Target, DNA adenine methylase from Bacillales: MSIPRILHYPGSKWSMAEWIISYMPEHTTYLEPFFGSGAVLFNKQPATLETVNDINGDVVNLFRVVRDNPEELAAAIRMTPYARDEYIASHQDATTDIEKARKFLVRCWQSIRVKTGSISGWKCRGTSDDAYRVKQWNDLPDKLHLVTERLKQVQIENRPALNVIGRYQREDVLIYADPPYMLATTERFMRTK

Starting minibinder: MSEKIEKEIRRLLSIAEFLNSKGIKNFNIFGPAKFKDENGKEKKASILLTQEDDEMTIHIKIS

Predicted structure:
């Protein structure tokens, strides 16, 4: 029943998810405007109406592909080695949504550090922790269906978080927010006209 | 209470005030804070601001 983590992404809360969820009231409608790796959604019990959002198009594309085309993505990952030349190539543009998702996963899984908007070194130092990371990469195609099943009825948006939040002004919704550092500053709020 | 934790609480309160200005009254907001204790050891606080209608609560977990 546990939904596996398929994305290594900055600010992920997988170790804190249970604690966060313990403070959620009962709810039938749920909004997560800063989805990221989905740590909270994938660890909570489903609500009746669920929407997740992220401004990062790579995140949104990945989870839409997992929900809608899991077999095609699984096949693409199965043929993708854990290798330096593959990691380097993953920074080039992609022509399809499947390739975009595959390359995004390569960048997130095989990077020393997952950073938005920058290139990091390839993670393989020949230690036992690296051998486990390679095994997890090779096992990833077999795990996607669990994520697919969880996302089947989840709406996946790619909008500025405030636009998505604004749609729920008069709705009975629980919003879980883990905003990035930039959104949270008073200066950011004051500079929007 | 550490300066870092106080700063993060103020950030979460600012976000909560913004959401309230948009008529949103039901939410949970997460904010982390890293600080050093009296011995110079690095510690982490996980801060969760919860609001249910007019009731707002701050929850802190040190790890």
């Amino acid at each position: 029943m546990s939904i596996p983590r398929i994305l290594h992404y900055p600010g992920s809360k997988w170790s804190m998810a249970e604690w966060i969820i313990s403070y959620m009231p009962e709810h039938t409608t749920y909004l997560e405007p800063f989805f990221g790796s989905g740590a909270v959604l994938f660890n909570k019990q489903p609500a009746t109406l669920e929407t997740v959002n992220d401004i990062n198009g790579d995140v949104v594309n990945l989870f839409r592909v997992v929900r809608d085309n899991p077999e095609e993505l699984a096949a693409a990952i199965r043929m993708t080695p854990y290798a330096r030349d593959e990691y380097i190539a993953s920074h080039q543009d992609a022509t399809t949504d499947i390739e975009k998702a595959r390359k995004f996963l390569v960048r997130c899984w095989q990077s020393i550090r997952v950073k938005t908007g920058s290139i990091s070194g390839w993670k393989c130092r020949g230690t036992s922790d690296d051998a486990y990371r390679v095994k997890q990469w090779n096992d990833l195609p077999d795990k996607l269906h669990l994520v697919t099943e969880r996302l089947k009825q989840v709406q996946i948006e790619n909008r500025p978080a405030l636009n998505v939040i604004g749609r729920y002004q008069r709705e009975d919704v629980l919003i879980y927010a883990d905003p990035p550092y930039m959104l949270a500053t008073t200066e950011r709020f004051m500079r929007t006209k | 209470m550490s300066e870092k934790i106080e700063k993060e609480i103020r950030r979460l309160l600012s976000i909560a005030e913004f959401l309230n200005s948009k008529g949103i009254k039901n939410f949970n907001i997460f904010g982390p804070a890293k600080f050093k204790d009296e011995n110079g050891k690095e510690k982490k606080a996980s801060i969760l601001l919860t609001q249910e209608d007019d009731e707002m609560t701050i929850h802190i977990k040190i790890s």

All structures and outcomes here were computed by structure prediction, and no binding was measured.

## Round 1

F18L, I24R and K61R together were predicted to impair binding severely. The binder's helical Phe18 had rested on target Leu162, its loop residue Ile24 on Ile165 and Ile175, and its third-strand Lys61 on Trp19. The variant could not be docked reliably. A smaller side chain at 18 and a charge at 24 may both have suited that hydrophobic surface poorly.

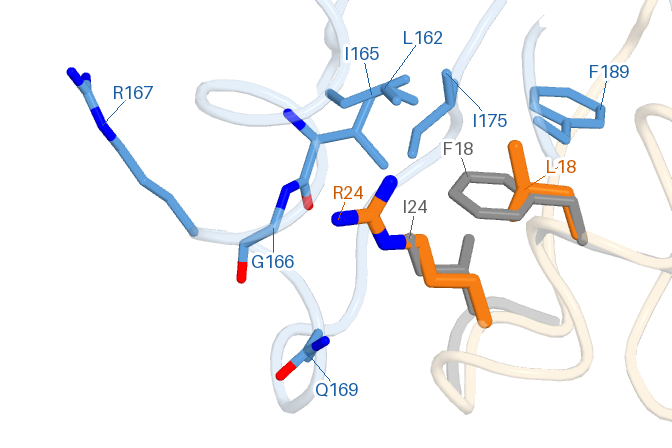
I24R and F18L overlaid on the earlier pose near target Leu162, Ile165 and Ile175, with old side chains gray, new ones orange and target residues blue. Here and below, any dashes link polar atoms that lie close in one sampled model; the discussion ignores those that don't recur across predictions.

## Round 2

With G23H and S46N, computed binding went up. In the binder's loop, Gly23 had only grazed target Gln169, whereas histidine lay against Arg170. On the second strand, Asn46 kept serine's contact with target Trp19 and added Met16. Either longer reach may have helped, although binder Ile24 lost target Ile165. This variant became the current lead.

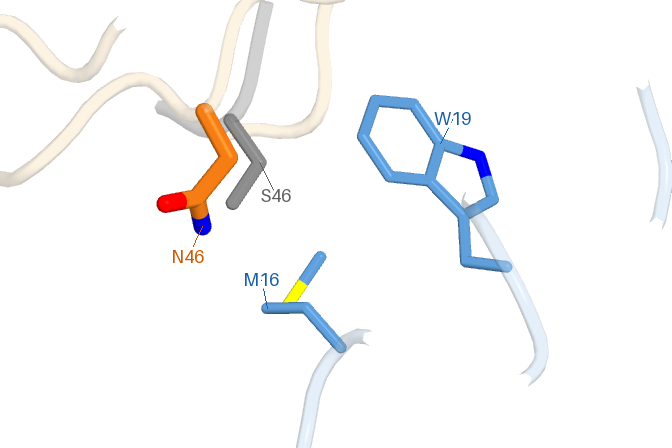
S46N beside target Met16 and Trp19.

## Round 3

The predicted effect of R11W, I15V and H59K was negative. On the binder's helix, Trp11 settled against target Phe34, Ala177, Pro179, Thr185 and Phe189, where arginine had made only glancing contacts, and Val15 met Ile165. However, the pose shifted. Binder Lys59 lost histidine's contacts with target Trp19 and Tyr23, and binder Asn26 lost its backbone hydrogen bond to target Ile175. The new packing apparently did not repay these losses.

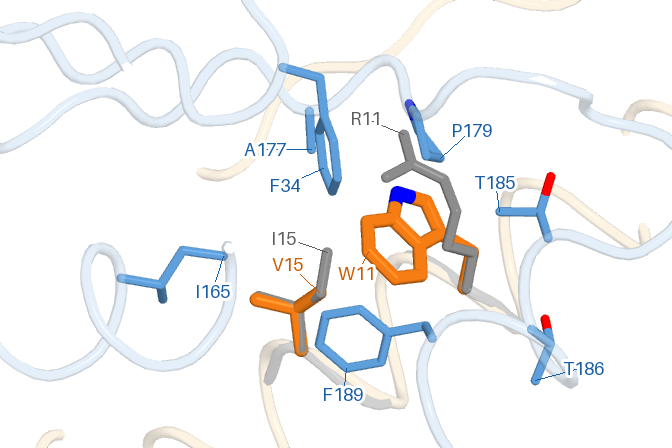
R11W and I15V near target Phe34, Ile165 and Phe189, with the old binder overlaid on the new pose.

## Round 4

N26E with I29L was predicted to bind far worse. Both sat on the binder's first strand, where Asn26 had touched target Leu174 and paired with the Ile175 backbone, and Ile29 had contacted Ala177 and Pro179. No dependable complex emerged. A charge beside Leu174, or leucine's weaker preference for strands, might have disturbed the pairing.

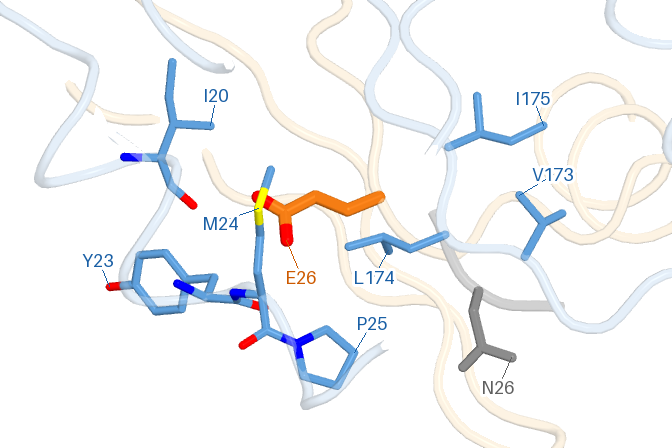
N26E overlaid on the earlier pose near target Pro25, Leu174 and Ile175.

## Round 5

F30Y and L48S sent computed binding sharply down, leaving the pose uncertain. Binder Phe30, on the first strand, had nestled among target Lys13, Met16, Ile20, Tyr176 and Asp178. Second-strand Leu48 had covered target Trp19, Ile20 and Tyr23. Tyrosine retains the ring while serine gives up most of leucine's nonpolar surface, so L48S seemed the likelier cause.

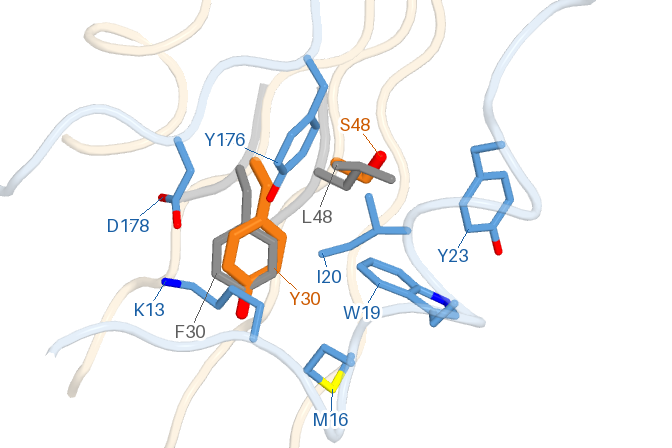
F30Y and L48S near target Lys13, Trp19, Ile20, Tyr23 and Tyr176.

## Round 6

Combining I29L with H59Y had a strongly negative predicted effect. The binder had previously set Ile29 against target Ala177 and Pro179, and His59 against Trp19 and Tyr23; now it had no credible placement. The recurrence of I29L suggested a need for isoleucine's branched shape, though the larger ring at 59 could also have interfered.

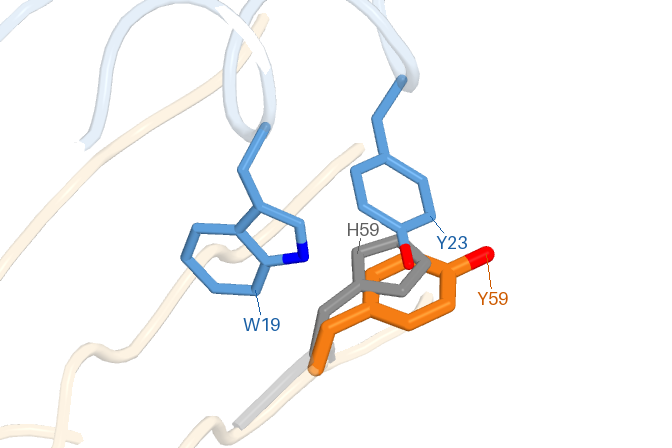
H59Y beside target Trp19 and Tyr23.

## Round 7

K7W, S14N and L48W were predicted to impair binding greatly, and the docking became unreliable. The binder's helical Lys7 and Ser14 had made no stable target contact. Tryptophan may have been too bulky for Leu48's place against target Trp19, Ile20 and Tyr23, while asparagine could have weakened the helix.

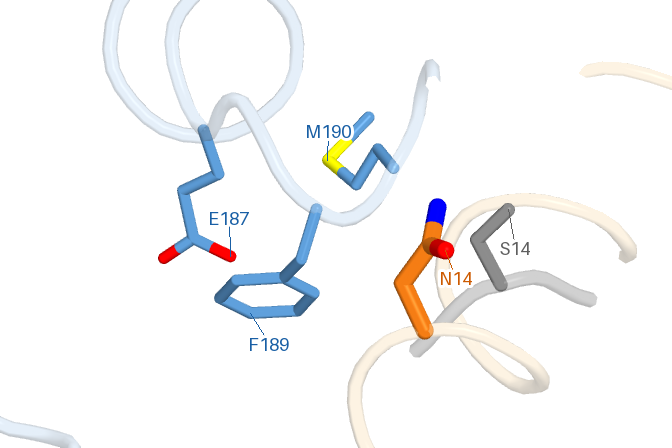
S14N near target Glu187, Phe189 and Met190.

## Round 8

Computed binding fell steeply with E8A, S14N and N46K. Of the replaced binder residues, only Asn46 had consistently touched the target, at Met16 and Trp19. The variant had no trustworthy pose to explain the loss, but a charge against those nonpolar residues and the repeated S14N were both possible causes.

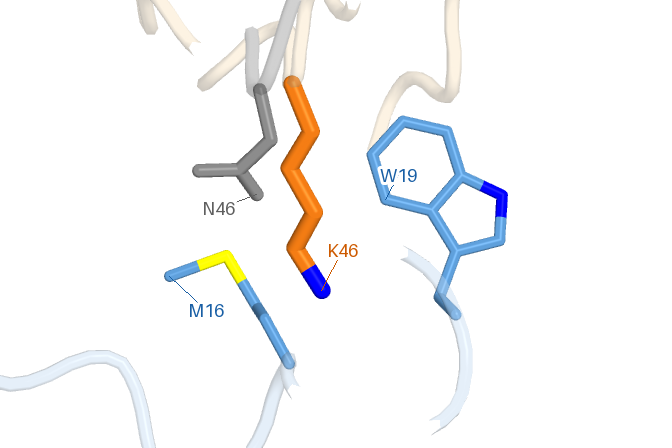
N46K beside target Met16 and Trp19.

## Round 9

The L19G, F30V variant was predicted to bind much worse, with no convincing pose. Glycine removed the binder helix side chain that had met target Ile165, and valine removed the ring lying between target Ile20 and Tyr176. Both probably left hydrophobic surface uncovered, and glycine also tends to destabilize helices.

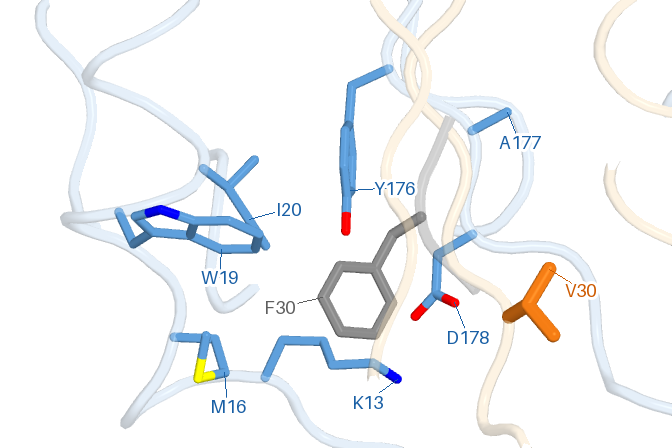
F30V overlaid on the earlier pose near target Lys13, Ile20 and Tyr176.

## Round 10

For R11T, L19W and I24M, the predicted effect was large and negative. Binder Trp19 extended leucine's contact with target Ile165 to Ile175 and Ala177, and Met24 added Ile165 to its predecessor's Tyr168 and Ile175. Meanwhile, binder Thr11 had no lasting target contact and Ile29 lost target Ala177. Tryptophan may have crowded the paired strands, but the contacts did not account for so large a drop.

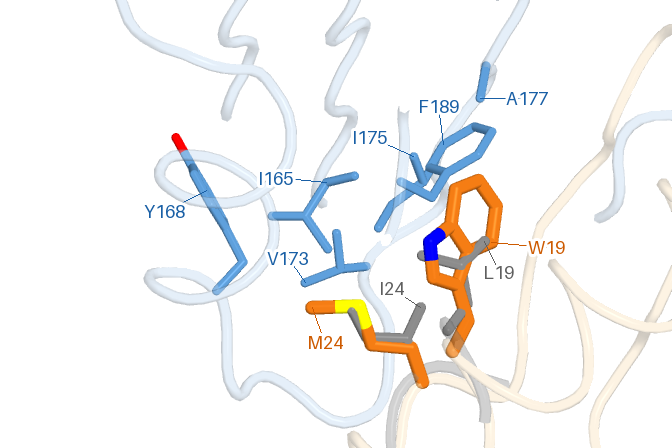
I24M and L19W near target Ile165, Tyr168, Ile175 and Ala177.

## Round 11

I29E and L48V were predicted to impair binding heavily, and no reliable arrangement was found. Glutamate put a charge where binder Ile29 had met target Ala177 and Pro179, close to acidic Asp178. Valine stayed hydrophobic but may have been too short to span target Trp19, Ile20 and Tyr23 as leucine had.

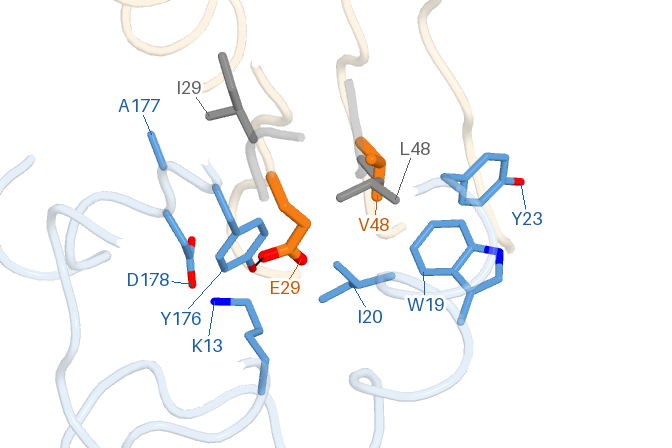
I29E and L48V near target Trp19, Ile20, Tyr23, Ala177 and Asp178.

## Round 12

With F27E, L48K and K61E, computed binding dropped drastically. Binder Phe27 had leaned on target Ile175, while Leu48 and Lys61 had shared target Trp19. The new pose was unresolved, plausibly because charges had replaced nonpolar side chains on both the first and second strands.

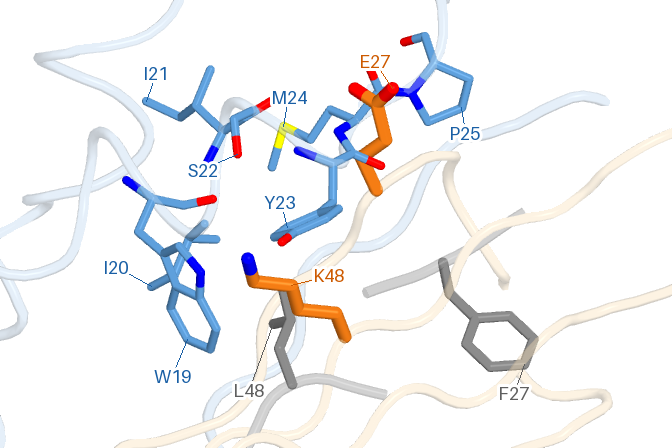
L48K and F27E overlaid on the earlier pose near target Trp19, Ile20 and Tyr23.

## Round 13

R11L plus K61N was predicted to bind worse. Binder Leu11 brushed target Thr185 and Thr186 instead of Pro179, Pro180 and Tyr181, while Asn61 kept target Trp19 and added Met16. These contacts offered no clear reason for the decline.

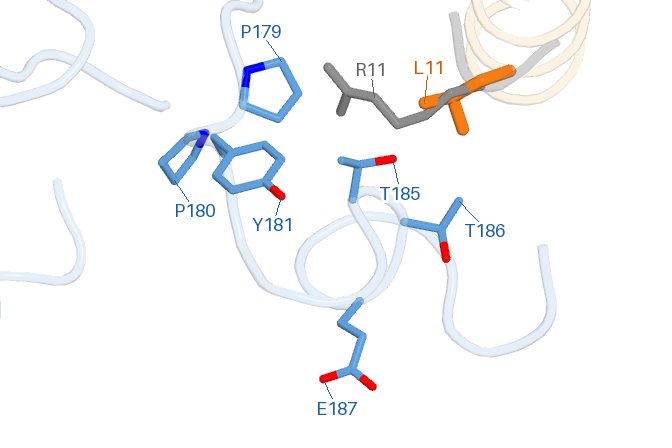
R11L near target Pro179, Tyr181, Thr185 and Thr186.

## Round 14

E8M and N26V were predicted to improve binding. On the binder's helix, Met8 reached target Tyr181, where glutamate had made no persistent contact. Binder Val26 preserved the Leu174 contact and the backbone bond to Ile175, and added target Pro25. Valine favors strands and likely suited these nonpolar neighbors, though either substitution could have supplied the gain. The pair was carried into the current lead.

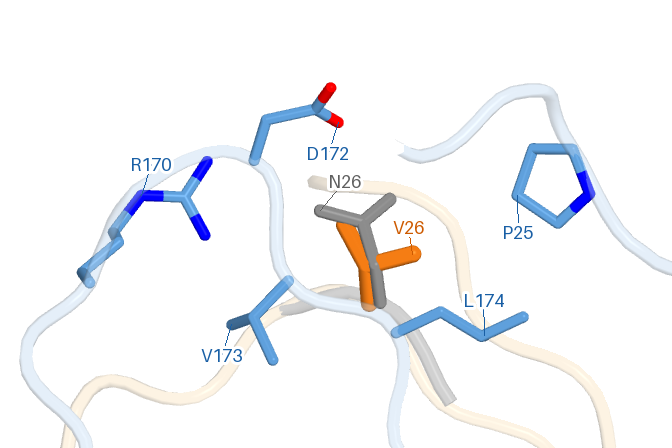
N26V beside target Pro25 and Leu174.

## Round 15

The predicted effect of R11A, L19F and F30Y was positive, and all were kept. Binder Ala11 fitted against target Met182, as did Met8, which left Tyr181, and Leu12; binder Ile15 gained target Thr186. Removing the long arginine may have let the helices close together. Binder Phe19 held target Ile165 and added Ala177. Tyr30 preserved phenylalanine's contacts and its backbone bond to target Ala177, which pointed further toward L48S as the problem in round 5.

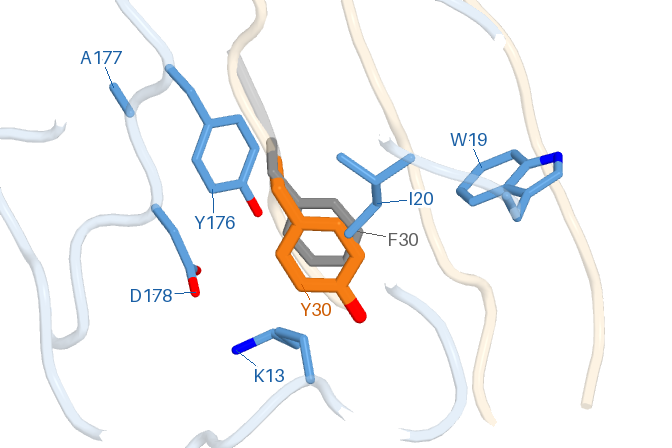
F30Y among target Lys13, Ile20, Tyr176 and Asp178.

## Round 16

N28L with T50V drove computed binding far down. Binder Asn28 had formed backbone hydrogen bonds with target Ile175 and Ala177, but leucine merely skimmed Ala177. Second-strand Val50, like threonine, hardly reached target Tyr23. Binder Lys25 now bonded to the Ile175 backbone, while Met8 and Leu12 lost target Met182 and Phe19 lost Ala177. The strand pairing appeared to have slipped, drawing the helix away.

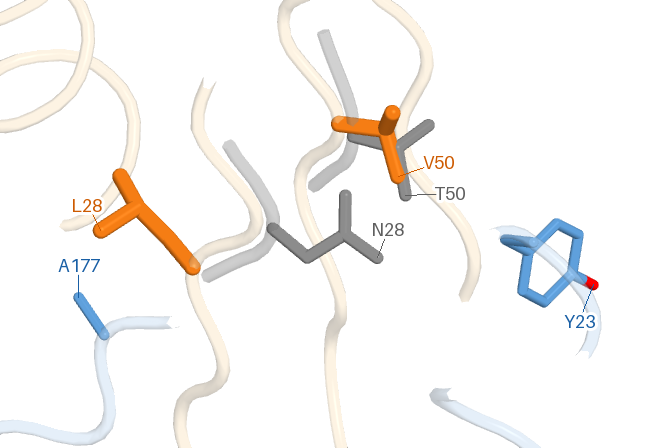
N28L and T50V near target Tyr23 and Ala177, with the old binder overlaid on the new pose.

## What the predictions favor

The best design came from round 15 and carried E8M, R11A, L19F, G23H, N26V, F30Y and S46N. It had a confidently modelled interface and was predicted to bind far better than the start.

Final minibinder: MSEKIEKMIRALLSIAEFFNSKHIKVFNIYGPAKFKDENGKEKKANILLTQEDDEMTIHIKIS

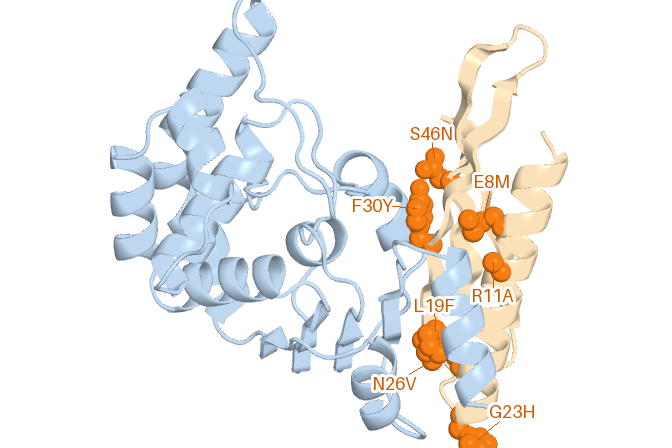
The final complex, with the target pale blue, the binder pale orange and side chains that differ from the start as orange spheres.

The predictions favor a binder strand paired with the target backbone at Ile175 and Ala177, through binder Val26, Asn28 and Tyr30. Along it, they favor phenylalanine at 27, isoleucine at 29 and an aromatic ring at 30, between target Ile20 and Tyr176. The target's Met16, Trp19, Ile20 and Tyr23 patch suits binder Leu48, flanked by Asn46, His59 and Lys61.

On the binder's helix, the models favor Met8, a small Ala11 and Leu12 against target Met182, with Ile15, Phe18 and Phe19 covering target Phe189, Leu162 and Ile165. In the binder's loop, His23 meets target Arg170 and Ile24 meets Ile175.

Because substitutions came in groups, individual preferences remain inferences. The predictions argue against new charges at binder positions 24, 26, 27, 29, 46 and 48, against replacing Asn28, Ile29 or Leu48, and against extra bulk that gains contacts at the expense of the strand pairing.